# Mutating a minibinder against nucleoside-diphosphate kinase

The surface this binder covers has an extended strand near the target's N terminus, rich in lysine and arginine, and a helical face mixing acidic and hydrophobic side chains. The target is nucleoside-diphosphate kinase from Rhodobacterales, and the binder has 94 residues.

Target: MQLTKTRTRVGKRAPKVVINEAHIARFELLADAAWARFPELSDRLVDELSRARIVAPKKLPAKVVDIGRLVTYRDDTTGEEHSVTPVFPEDADISKGLVSLMTPLGVALLGLAEGARFYWDARDGTRRPLTVIRVAPPETDAPGAPSL

Starting binder: EEKYKLTLTVPEDTSDEKVDMLEEFFEKIALDYLKNADFGPPKFKKRRLGSRRFEIEFGKFRFTAYIRRKGNELIFRLIDEDNDPYLLRILRLQ

This is the structural model for those sequences.
């Protein structure tokens, strides 16, 4: 048996994300289900979950992206703003702005606070710089939103 | 003969003492994973927090860990009490 050992030192990653404990088990199941067909997305979600601060639902800051919250973000290259509501995959409806968590955009937004900058890998391989502008509470009839 | 690669990725400000202890800890687990040693696996304290999420103690260190297999690779993503991330990987090269 041969065992080669390597040590690598890296700068700390930012920003830190904050994730609602109520959703952790479901996020883990979604990552597992995505592994076979969408391994890069699955790895991205696991990476976000591994570095996240997990908080009880009542301690989740109001200005942090979570399932059911309306998110406005800006493409920092064009200045264009877009609004989406991240939801679980079964609740997705693009015509209503309800975007599945299990998309590159959904995973990238999860757990970010207002003002956070993040990068989204576009289909053409370019990495787009984005900024979270506003996080608002869900509409009372929004599908998939948890009871307050 | 089987070949393995053990990789530790740690924050740049991690003390050499902490890196040495993390390496020793992970190597013991890796030997258990790879060989089913006659003495059984090294014991470490862990508590399941989710389907792949655990609280792990080894010596004086406590971590939240995500443990994942990806083919011939075992991956530990650790977060220490200061919320600093660590990545420990072992890959079977065969």
């Amino acid at each position: 048996m041969q065992l080669t050992k390597t040590r690598t030192r890296v700068g700390k990653r930012a920003p830190k994300v904050v994730i609602n404990e109520a959703h952790i088990a479901r996020f883990e199941l979604l990552a597992d289900a995505a592994w076979a067909r969408f391994p890069e997305l699955s790895d991205r979600l696991v990476d976000e979950l591994s570095r996240a601060r997990i908080v009880a639902p009542k301690k989740l800051p109001a200005k942090v992206v979570d399932i059911g919250r309306l998110v406005t973000y800006r493409d920092d290259t064009t200045g264009e703003e877009h609004s989406v509501t991240p939801v679980f995959p079964e609740d997705a409806d693009i015509s209503k702005g309800l975007v599945s968590l299990m998309t590159p955009l959904g995973v990238a937004l999860l757990g970010l606070a207002e003002g956070a900058r993040f990068y989204w890998d576009a289909r053409d391989g370019t990495r787009r710089p984005l900024t979270v502008i506003r996080v608002a509470p869900p509409e009372t009839d929004a599908p998939g939103a948890p009871s307050l | 003969e089987e070949k393995y690669k053990l990789t530790l990725t740690v924050p740049e400000d991690t003390s050499d003492e902490k890196v040495d202890m993390l390496e020793e800890f992970f190597e013991k687990i890796a030997l258990d994973y790879l060989k089913n040693a006659d003495f059984g696996p090294p014991k470490f304290k862990k508590r399941r927090l989710g389907s792949r999420r655990f609280e792990i103690e080894f010596g004086k260190f406590r971590f939240t860990a995500y443990i994942r297999r990806k083919g011939n690779e075992l991956i530990f993503r650790l977060i220490d009490e200061d919320n600093d991330p660590y990545l420990l990987r072992i890959l079977r090269l065969q």

All structures and outcomes here come from computation, and real binding may differ. Each candidate mutates the working design, the best binder so far, and is compared with it. Residues belong to the binder unless marked as the target's.

## Glu1Ser+Arg52Asn+Lys70Ile

Problem: Does Glu1Ser+Arg52Asn+Lys70Ile improve the binder?

Solution: It appears not; predicted binding worsens. No reliable pose emerges, so we reason from the old contacts. Arg52 pairs with target Asp32, a salt bridge that neutral asparagine cannot make. Glu1 and Lys70 also touch the target, so blame is uncertain.

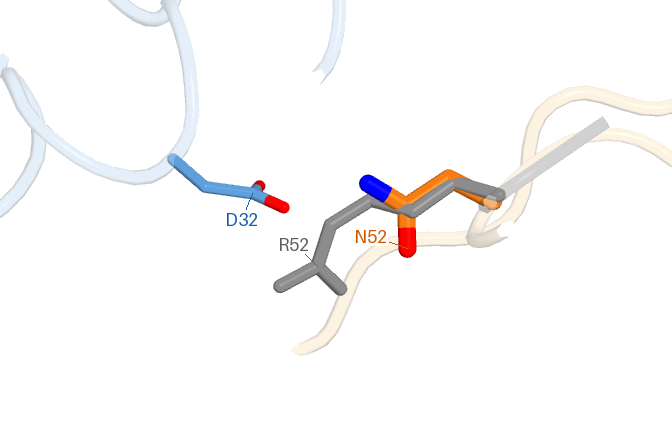
Arg52Asn is overlaid on the earlier pose near target Asp32, with the old side chain gray, the new orange and the target blue. Throughout, dashed lines are the polar contacts of just the one model drawn; the text counts only contacts that most of the models share.

## Glu1Met+Thr64Ser+Tyr66Phe

Problem: Does Glu1Met+Thr64Ser+Tyr66Phe enhance predicted affinity?

Solution: No, it diminishes it, and the pose is uncertain. In the working design, Tyr66 rests against target Glu28, Leu49 and Ser50, Glu1 meets the target's N terminus, and Thr64 has no steady partner. These contacts single out no cause.

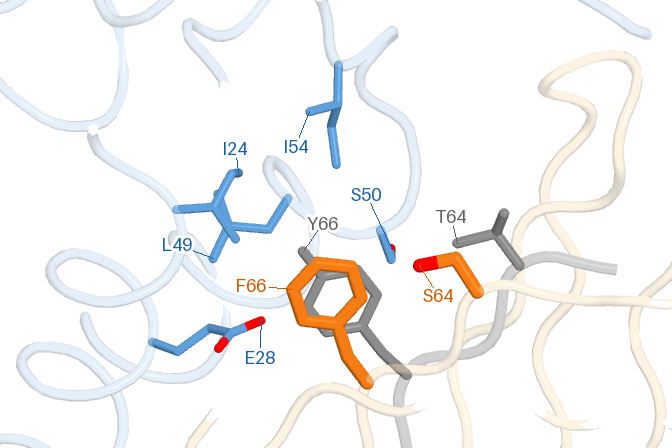
Tyr66Phe and Thr64Ser appear with target Glu28, Leu49, Ser50 and Ile54.

## Glu1Asn+Leu6Asp+Arg68Asn

Problem: Is this a worse binder after Glu1Asn+Leu6Asp+Arg68Asn?

Solution: Yes, it is predicted to bind far worse, with no dependable pose. Leu6 pairs through its backbone with target Thr4 and Thr6. Aspartate is a poor strand former and may weaken that pairing.

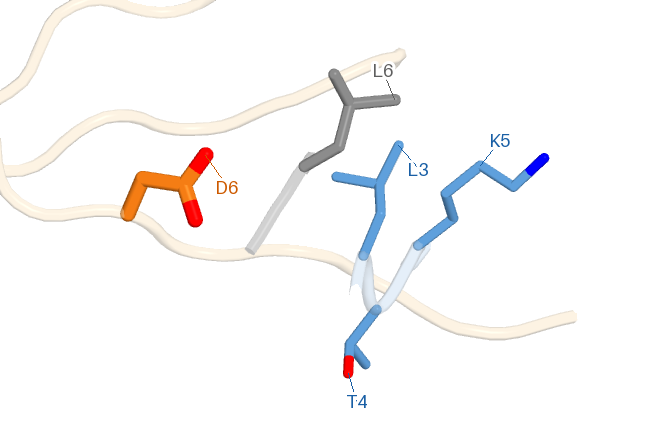
Leu6Asp is overlaid on the earlier pose beside target Leu3, Thr4 and Lys5.

## Lys70His+Asp84Trp

Problem: Would Lys70His+Asp84Trp be expected to bind less well?

Solution: Yes, far less well, and its placement is unresolved. Lys70 lies against target Trp35, while Asp84 pairs with target Lys12. Tryptophan replaces that negative charge with bulk, though either mutation could be responsible.

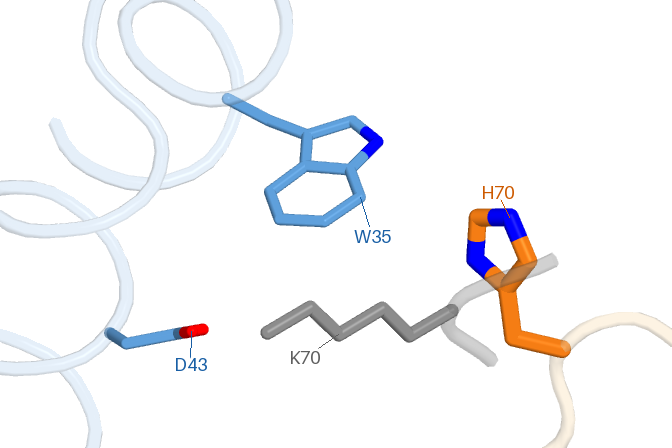
Lys70His is overlaid on the earlier pose near target Trp35 and Asp43.

## Pro11Leu+Tyr66Phe

Problem: Is the predicted effect of Pro11Leu+Tyr66Phe positive, negative or null?

Solution: About null. Leu11, like the proline, only grazes the target. Phe66 keeps tyrosine's packing and adds target Val46, suggesting the hydroxyl is dispensable here. Arg68 and Asp84 lose their salt bridges, and the candidate is set aside.

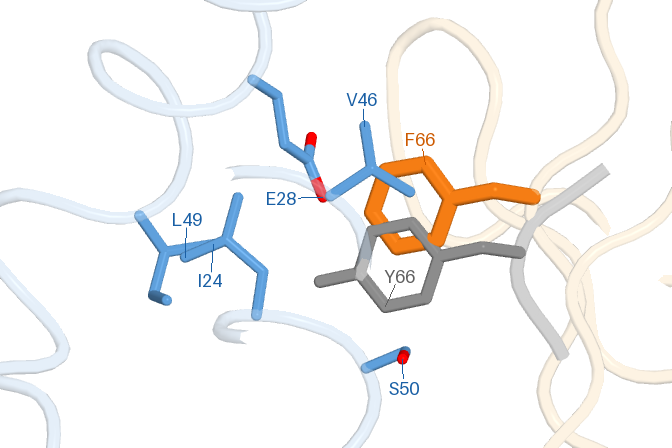
Tyr66Phe appears with target Glu28, Val46, Leu49 and Ser50.

## Glu12Asp+Leu31Tyr+Arg77Gln

Problem: Is predicted binding impaired by Glu12Asp+Leu31Tyr+Arg77Gln?

Solution: Yes, and no trustworthy pose is found. Glutamine cannot reproduce Arg77's salt bridge to target Asp47. Glu12 and Leu31 also touch opposite ends of the target's N-terminal segment, so the cause stays open.

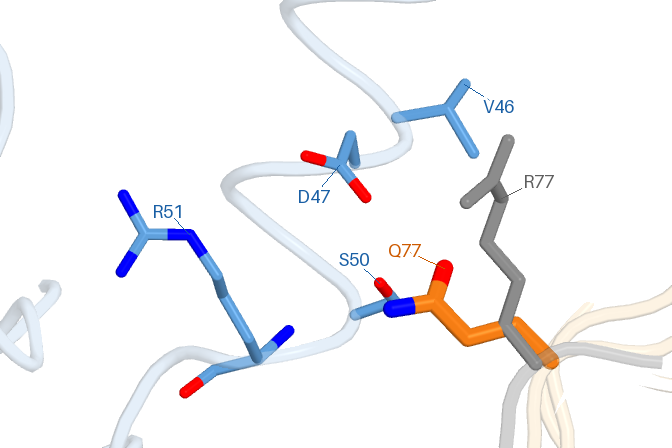
Arg77Gln is overlaid on the earlier pose near target Val46, Asp47 and Ser50.

## Tyr4Asn+Glu23Asp+Arg68Pro

Problem: Does Tyr4Asn+Glu23Asp+Arg68Pro improve the binder?

Solution: It appears not; modelled binding worsens and the pose is doubtful. Asparagine lacks the ring that Tyr4 lays on target Met1, aspartate shortens Glu23's reach toward target Arg7, and proline may distort the strand at 68.

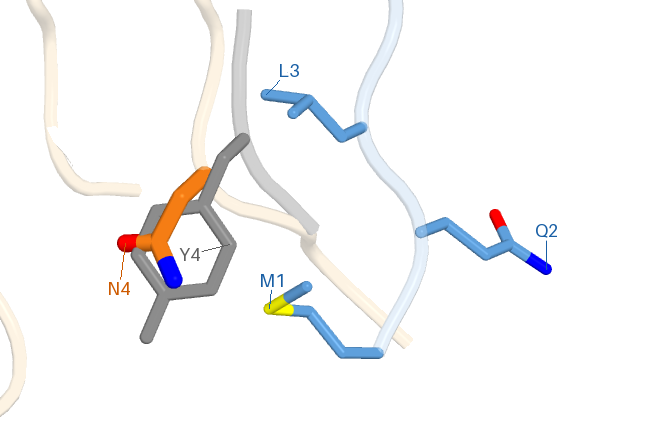
Tyr4Asn is overlaid on the earlier pose beside target Met1, Gln2 and Leu3.

## Val19Ala+Arg68Glu

Problem: Does Val19Ala+Arg68Glu enhance predicted affinity?

Solution: Yes, greatly, and this becomes the working design. Ala19, in the binder's helix, still touches target Arg7. Arg68 gives up target Trp35, Ser42 and Asp43, while Glu68 meets target Val46 and sits near the like charge of target Asp32. That hardly explains a gain. New hydrogen bonds, from Thr9 to target Thr8 and from Arg53 to the backbone of target Leu49, hint that the whole binder settles differently. Neither mutation can be credited alone.

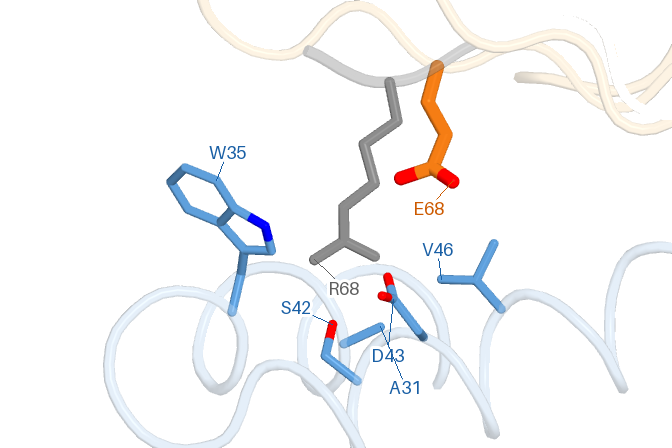
Arg68Glu appears with target Trp35, Ser42, Asp43 and Val46.

## Glu2Ala+Asp13Glu+Tyr66Leu

Problem: Is this a worse binder after Glu2Ala+Asp13Glu+Tyr66Leu?

Solution: Yes, far worse by prediction, without a settled pose. Tyr66 now hydrogen-bonds to target Glu28 and covers target Val46 and Ser50. Leucine may fill that space poorly, although the other mutations also alter interface residues.

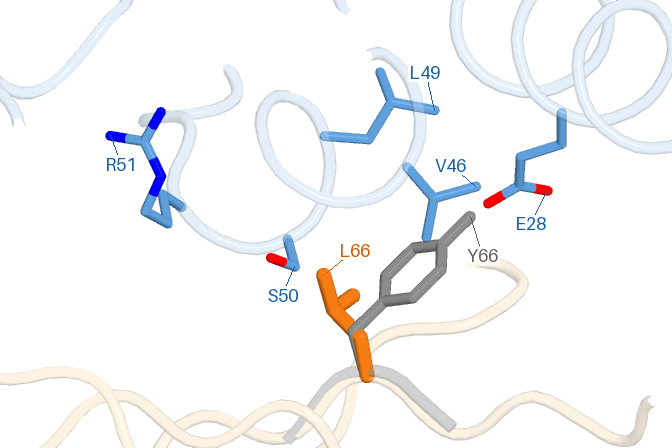
Tyr66Leu is overlaid on the earlier pose near target Glu28, Val46 and Ser50.

## Thr7Ile+Leu8Val+Asn83Gly

Problem: Would Thr7Ile+Leu8Val+Asn83Gly be expected to bind less well?

Solution: Yes, far less well. Val8 keeps the backbone pairing with target Thr6 and Thr8, and position 7 remains peripheral. Gly83 loses asparagine's contacts with target Arg13 and Lys16, making it the likeliest suspect.

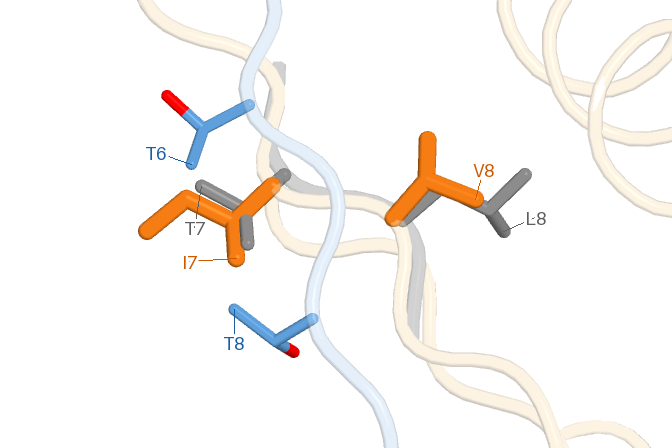
Leu8Val and Thr7Ile appear with target Thr6 and Thr8.

## Leu6Tyr+Ser51Arg+Ile79Glu

Problem: Is the predicted effect of Leu6Tyr+Ser51Arg+Ile79Glu positive, negative or null?

Solution: Strongly negative, with the pose unclear. Tyrosine may crowd the spot where Leu6 meets target Leu3 and Lys5. Ser51's hydrogen bond to target Glu28 and Ile79's packing on target Arg51 are also at risk.

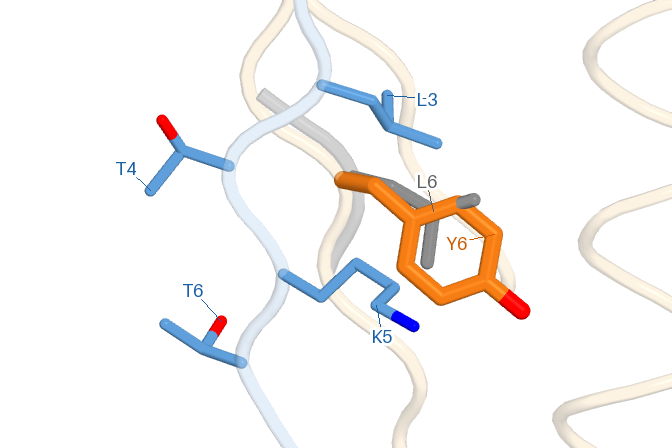
Leu6Tyr appears with target Leu3, Thr4, Lys5 and Thr6.

## Asp13Lys+Glu27Leu+Glu68Asp

Problem: Is predicted binding impaired by Asp13Lys+Glu27Leu+Glu68Asp?

Solution: Yes, severely, and no convincing pose remains. Asp13 and Glu27 pair with target Lys12 and Lys5. Reversing one charge and erasing the other probably suits this basic stretch badly, while Asp68 shortens the side chain touching target Val46.

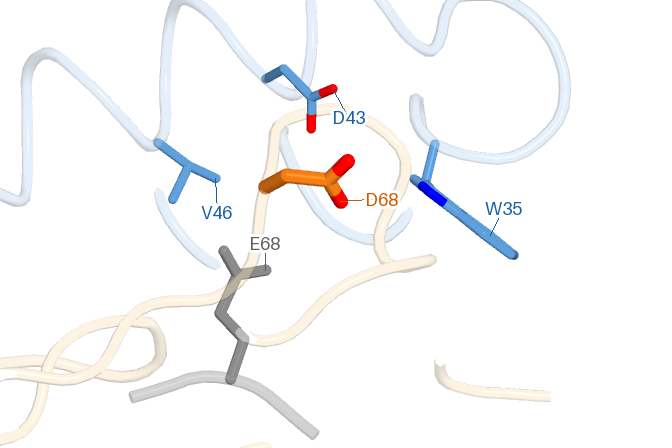
Glu68Asp is overlaid on the earlier pose near target Trp35, Asp43 and Val46.

## Val10Ile+Glu12Asp+Tyr66Ser

Problem: Does Val10Ile+Glu12Asp+Tyr66Ser improve the binder?

Solution: It appears not; predicted binding worsens sharply, leaving the pose in doubt. Positions 10 and 12, which pair with the target's backbone, change conservatively. Serine removes the ring at 66, perhaps costing its packing on the target's helices.

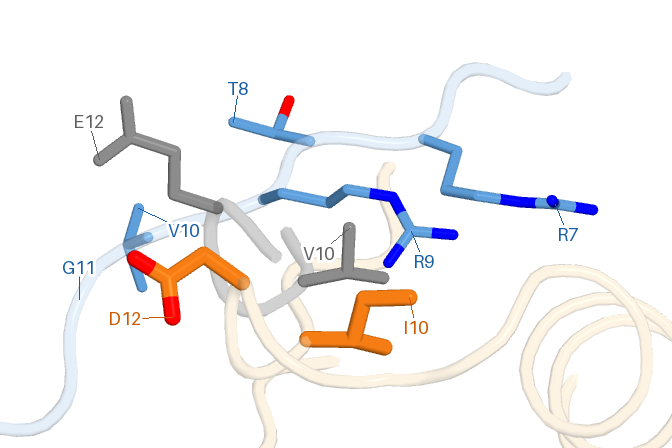
Val10Ile and Glu12Asp appear with target residues Arg7 through Gly11.

## Glu2Asp+Asp16Ser+Arg52Lys

Problem: Does Glu2Asp+Asp16Ser+Arg52Lys enhance predicted affinity?

Solution: No, it falls steeply. Asp2 keeps its backbone pairing, and Lys52 still pairs with target Asp32 but leaves target Glu28. Ser16 forfeits the salt bridge to target Arg9, a plausible cause, though Tyr66 also loses its hydrogen bond.

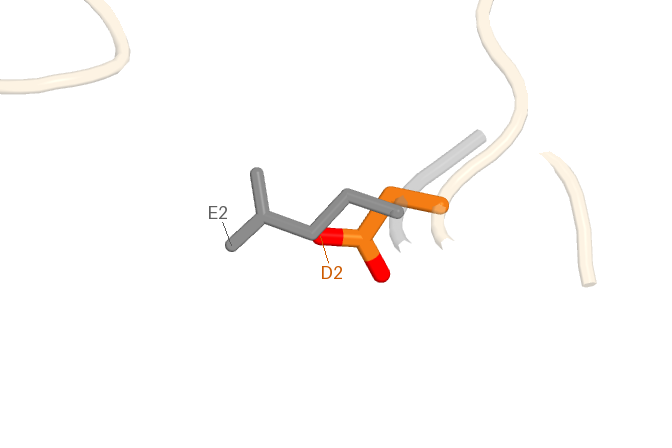
Glu2Asp appears with no target residue close enough to draw.

## Pro11Leu+Lys35Glu+Arg53Phe

Problem: Is this a worse binder after Pro11Leu+Lys35Glu+Arg53Phe?

Solution: No, it is predicted to bind better and becomes the working design. Arg53's hydrogen bonds to the backbone of target Leu49 and Ser50 give way to a ring nestled among those residues and target Ile24, Glu28 and Ile54. Covering this largely hydrophobic patch plausibly helps. However, Leu11 also gains a backbone hydrogen bond to target Arg9, and Arg47 now pairs with target Glu21, so credit is uncertain. Position 35 has no steady contact before or after.

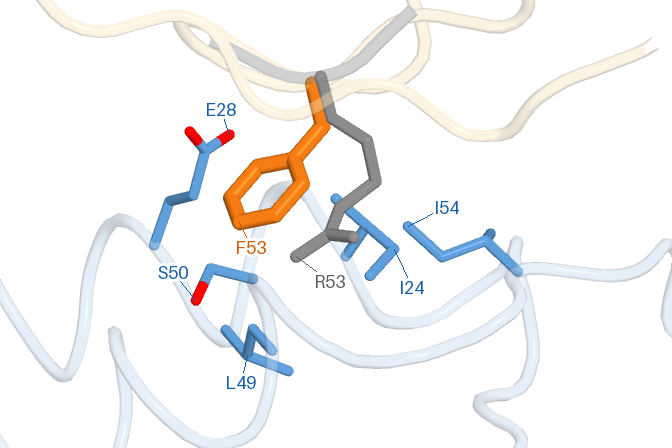
Arg53Phe, with the old binder overlaid on the new pose, appears among target Ile24, Glu28, Leu49, Ser50 and Ile54.

## Glu1Met+Leu8Val+Thr64Ser

Problem: Would Glu1Met+Leu8Val+Thr64Ser be expected to bind less well?

Solution: No, it should bind better, and it is carried forward. Met1 trades a hydrogen bond to target Met1 for packing that extends to target Gln2. Val8, a good strand former, preserves the pairing. Ser64 keeps threonine's hydrogen bond to the backbone of target Ile54 and adds contact with target Arg53. Each mutation appeared earlier in a losing candidate, so a combination's result says little about any single member.

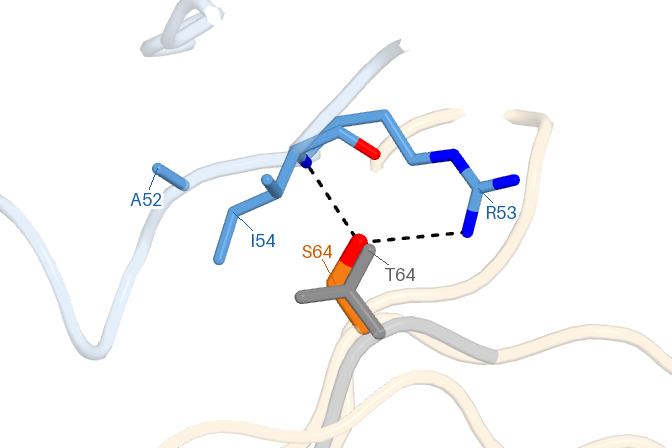
Thr64Ser appears with target Ala52, Arg53 and Ile54.

## Asp16Glu+Ser51Lys

Problem: Is the predicted effect of Asp16Glu+Ser51Lys positive, negative or null?

Solution: Essentially null, so the working design stays. Glu16 keeps target Arg9 and also reaches target Arg7. Lys51 trades a side-chain hydrogen bond to target Glu28 for a salt bridge to target Asp32. Asp20, Glu23 and Arg52 already engage these new partners, which may explain the lack of gain.

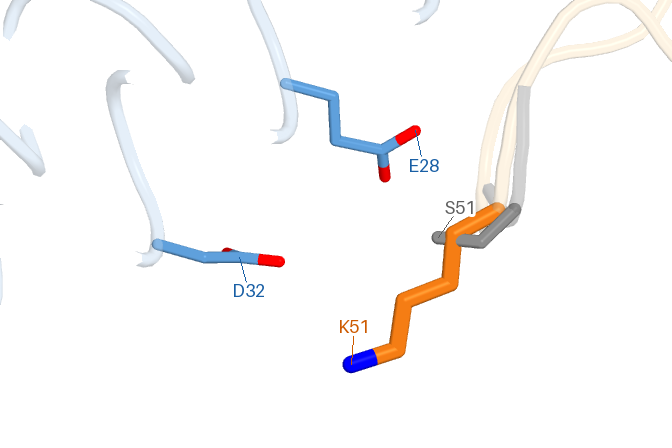
Ser51Lys appears with target Glu28 and Asp32.

## What this target wants from a binder

The best design carries Glu1Met+Leu8Val+Pro11Leu+Val19Ala+Lys35Glu+Arg53Phe+Thr64Ser+Arg68Glu. It is predicted to bind far better than the start, with a confidently modelled interface.

Final binder: MEKYKLTVTVLEDTSDEKADMLEEFFEKIALDYLENADFGPPKFKKRRLGSRFFEIEFGKFRFSAYIERKGNELIFRLIDEDNDPYLLRILRLQ

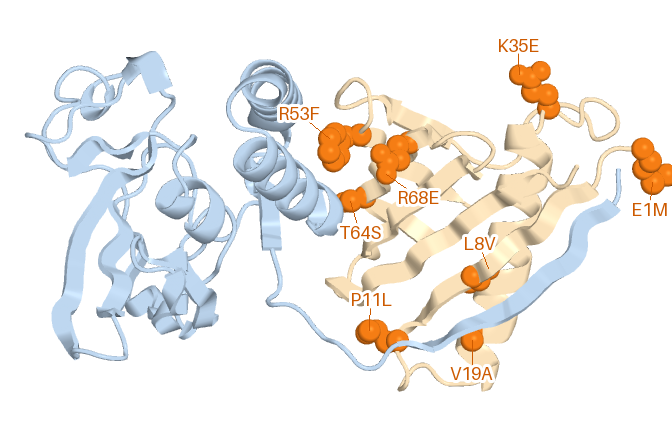
The final complex shows the target in pale blue, the binder in pale orange and the mutated side chains as orange spheres.

The predictions favor a binder strand whose even positions, 2 through 12, pair with the target's backbone from Gln2 to Val10, with hydrophobic side chains at 4, 6, 8 and 10. Alongside it they favor acids: Asp16 for target Arg9, Asp20 and Glu23 for target Arg7, Glu27 for target Lys5, and Asp13 and Asp84 for the target's basic loop.

On the helical face, they favor Arg52 against target Glu28 and Asp32, Arg47 against target Glu21, and aromatic rings at 53 and 66. Ser64, Ile79 and Asn83 extend the contact. Ala19 and Glu68 arrive with the largest gain, although Glu68 ends without a steady target contact.

The predictions disfavor candidates that strip acids facing the basic stretch, put aspartate or tyrosine at 6, remove the ring at 66 or place glycine at 83. Because every mutation arrives in company, these preferences remain inferences.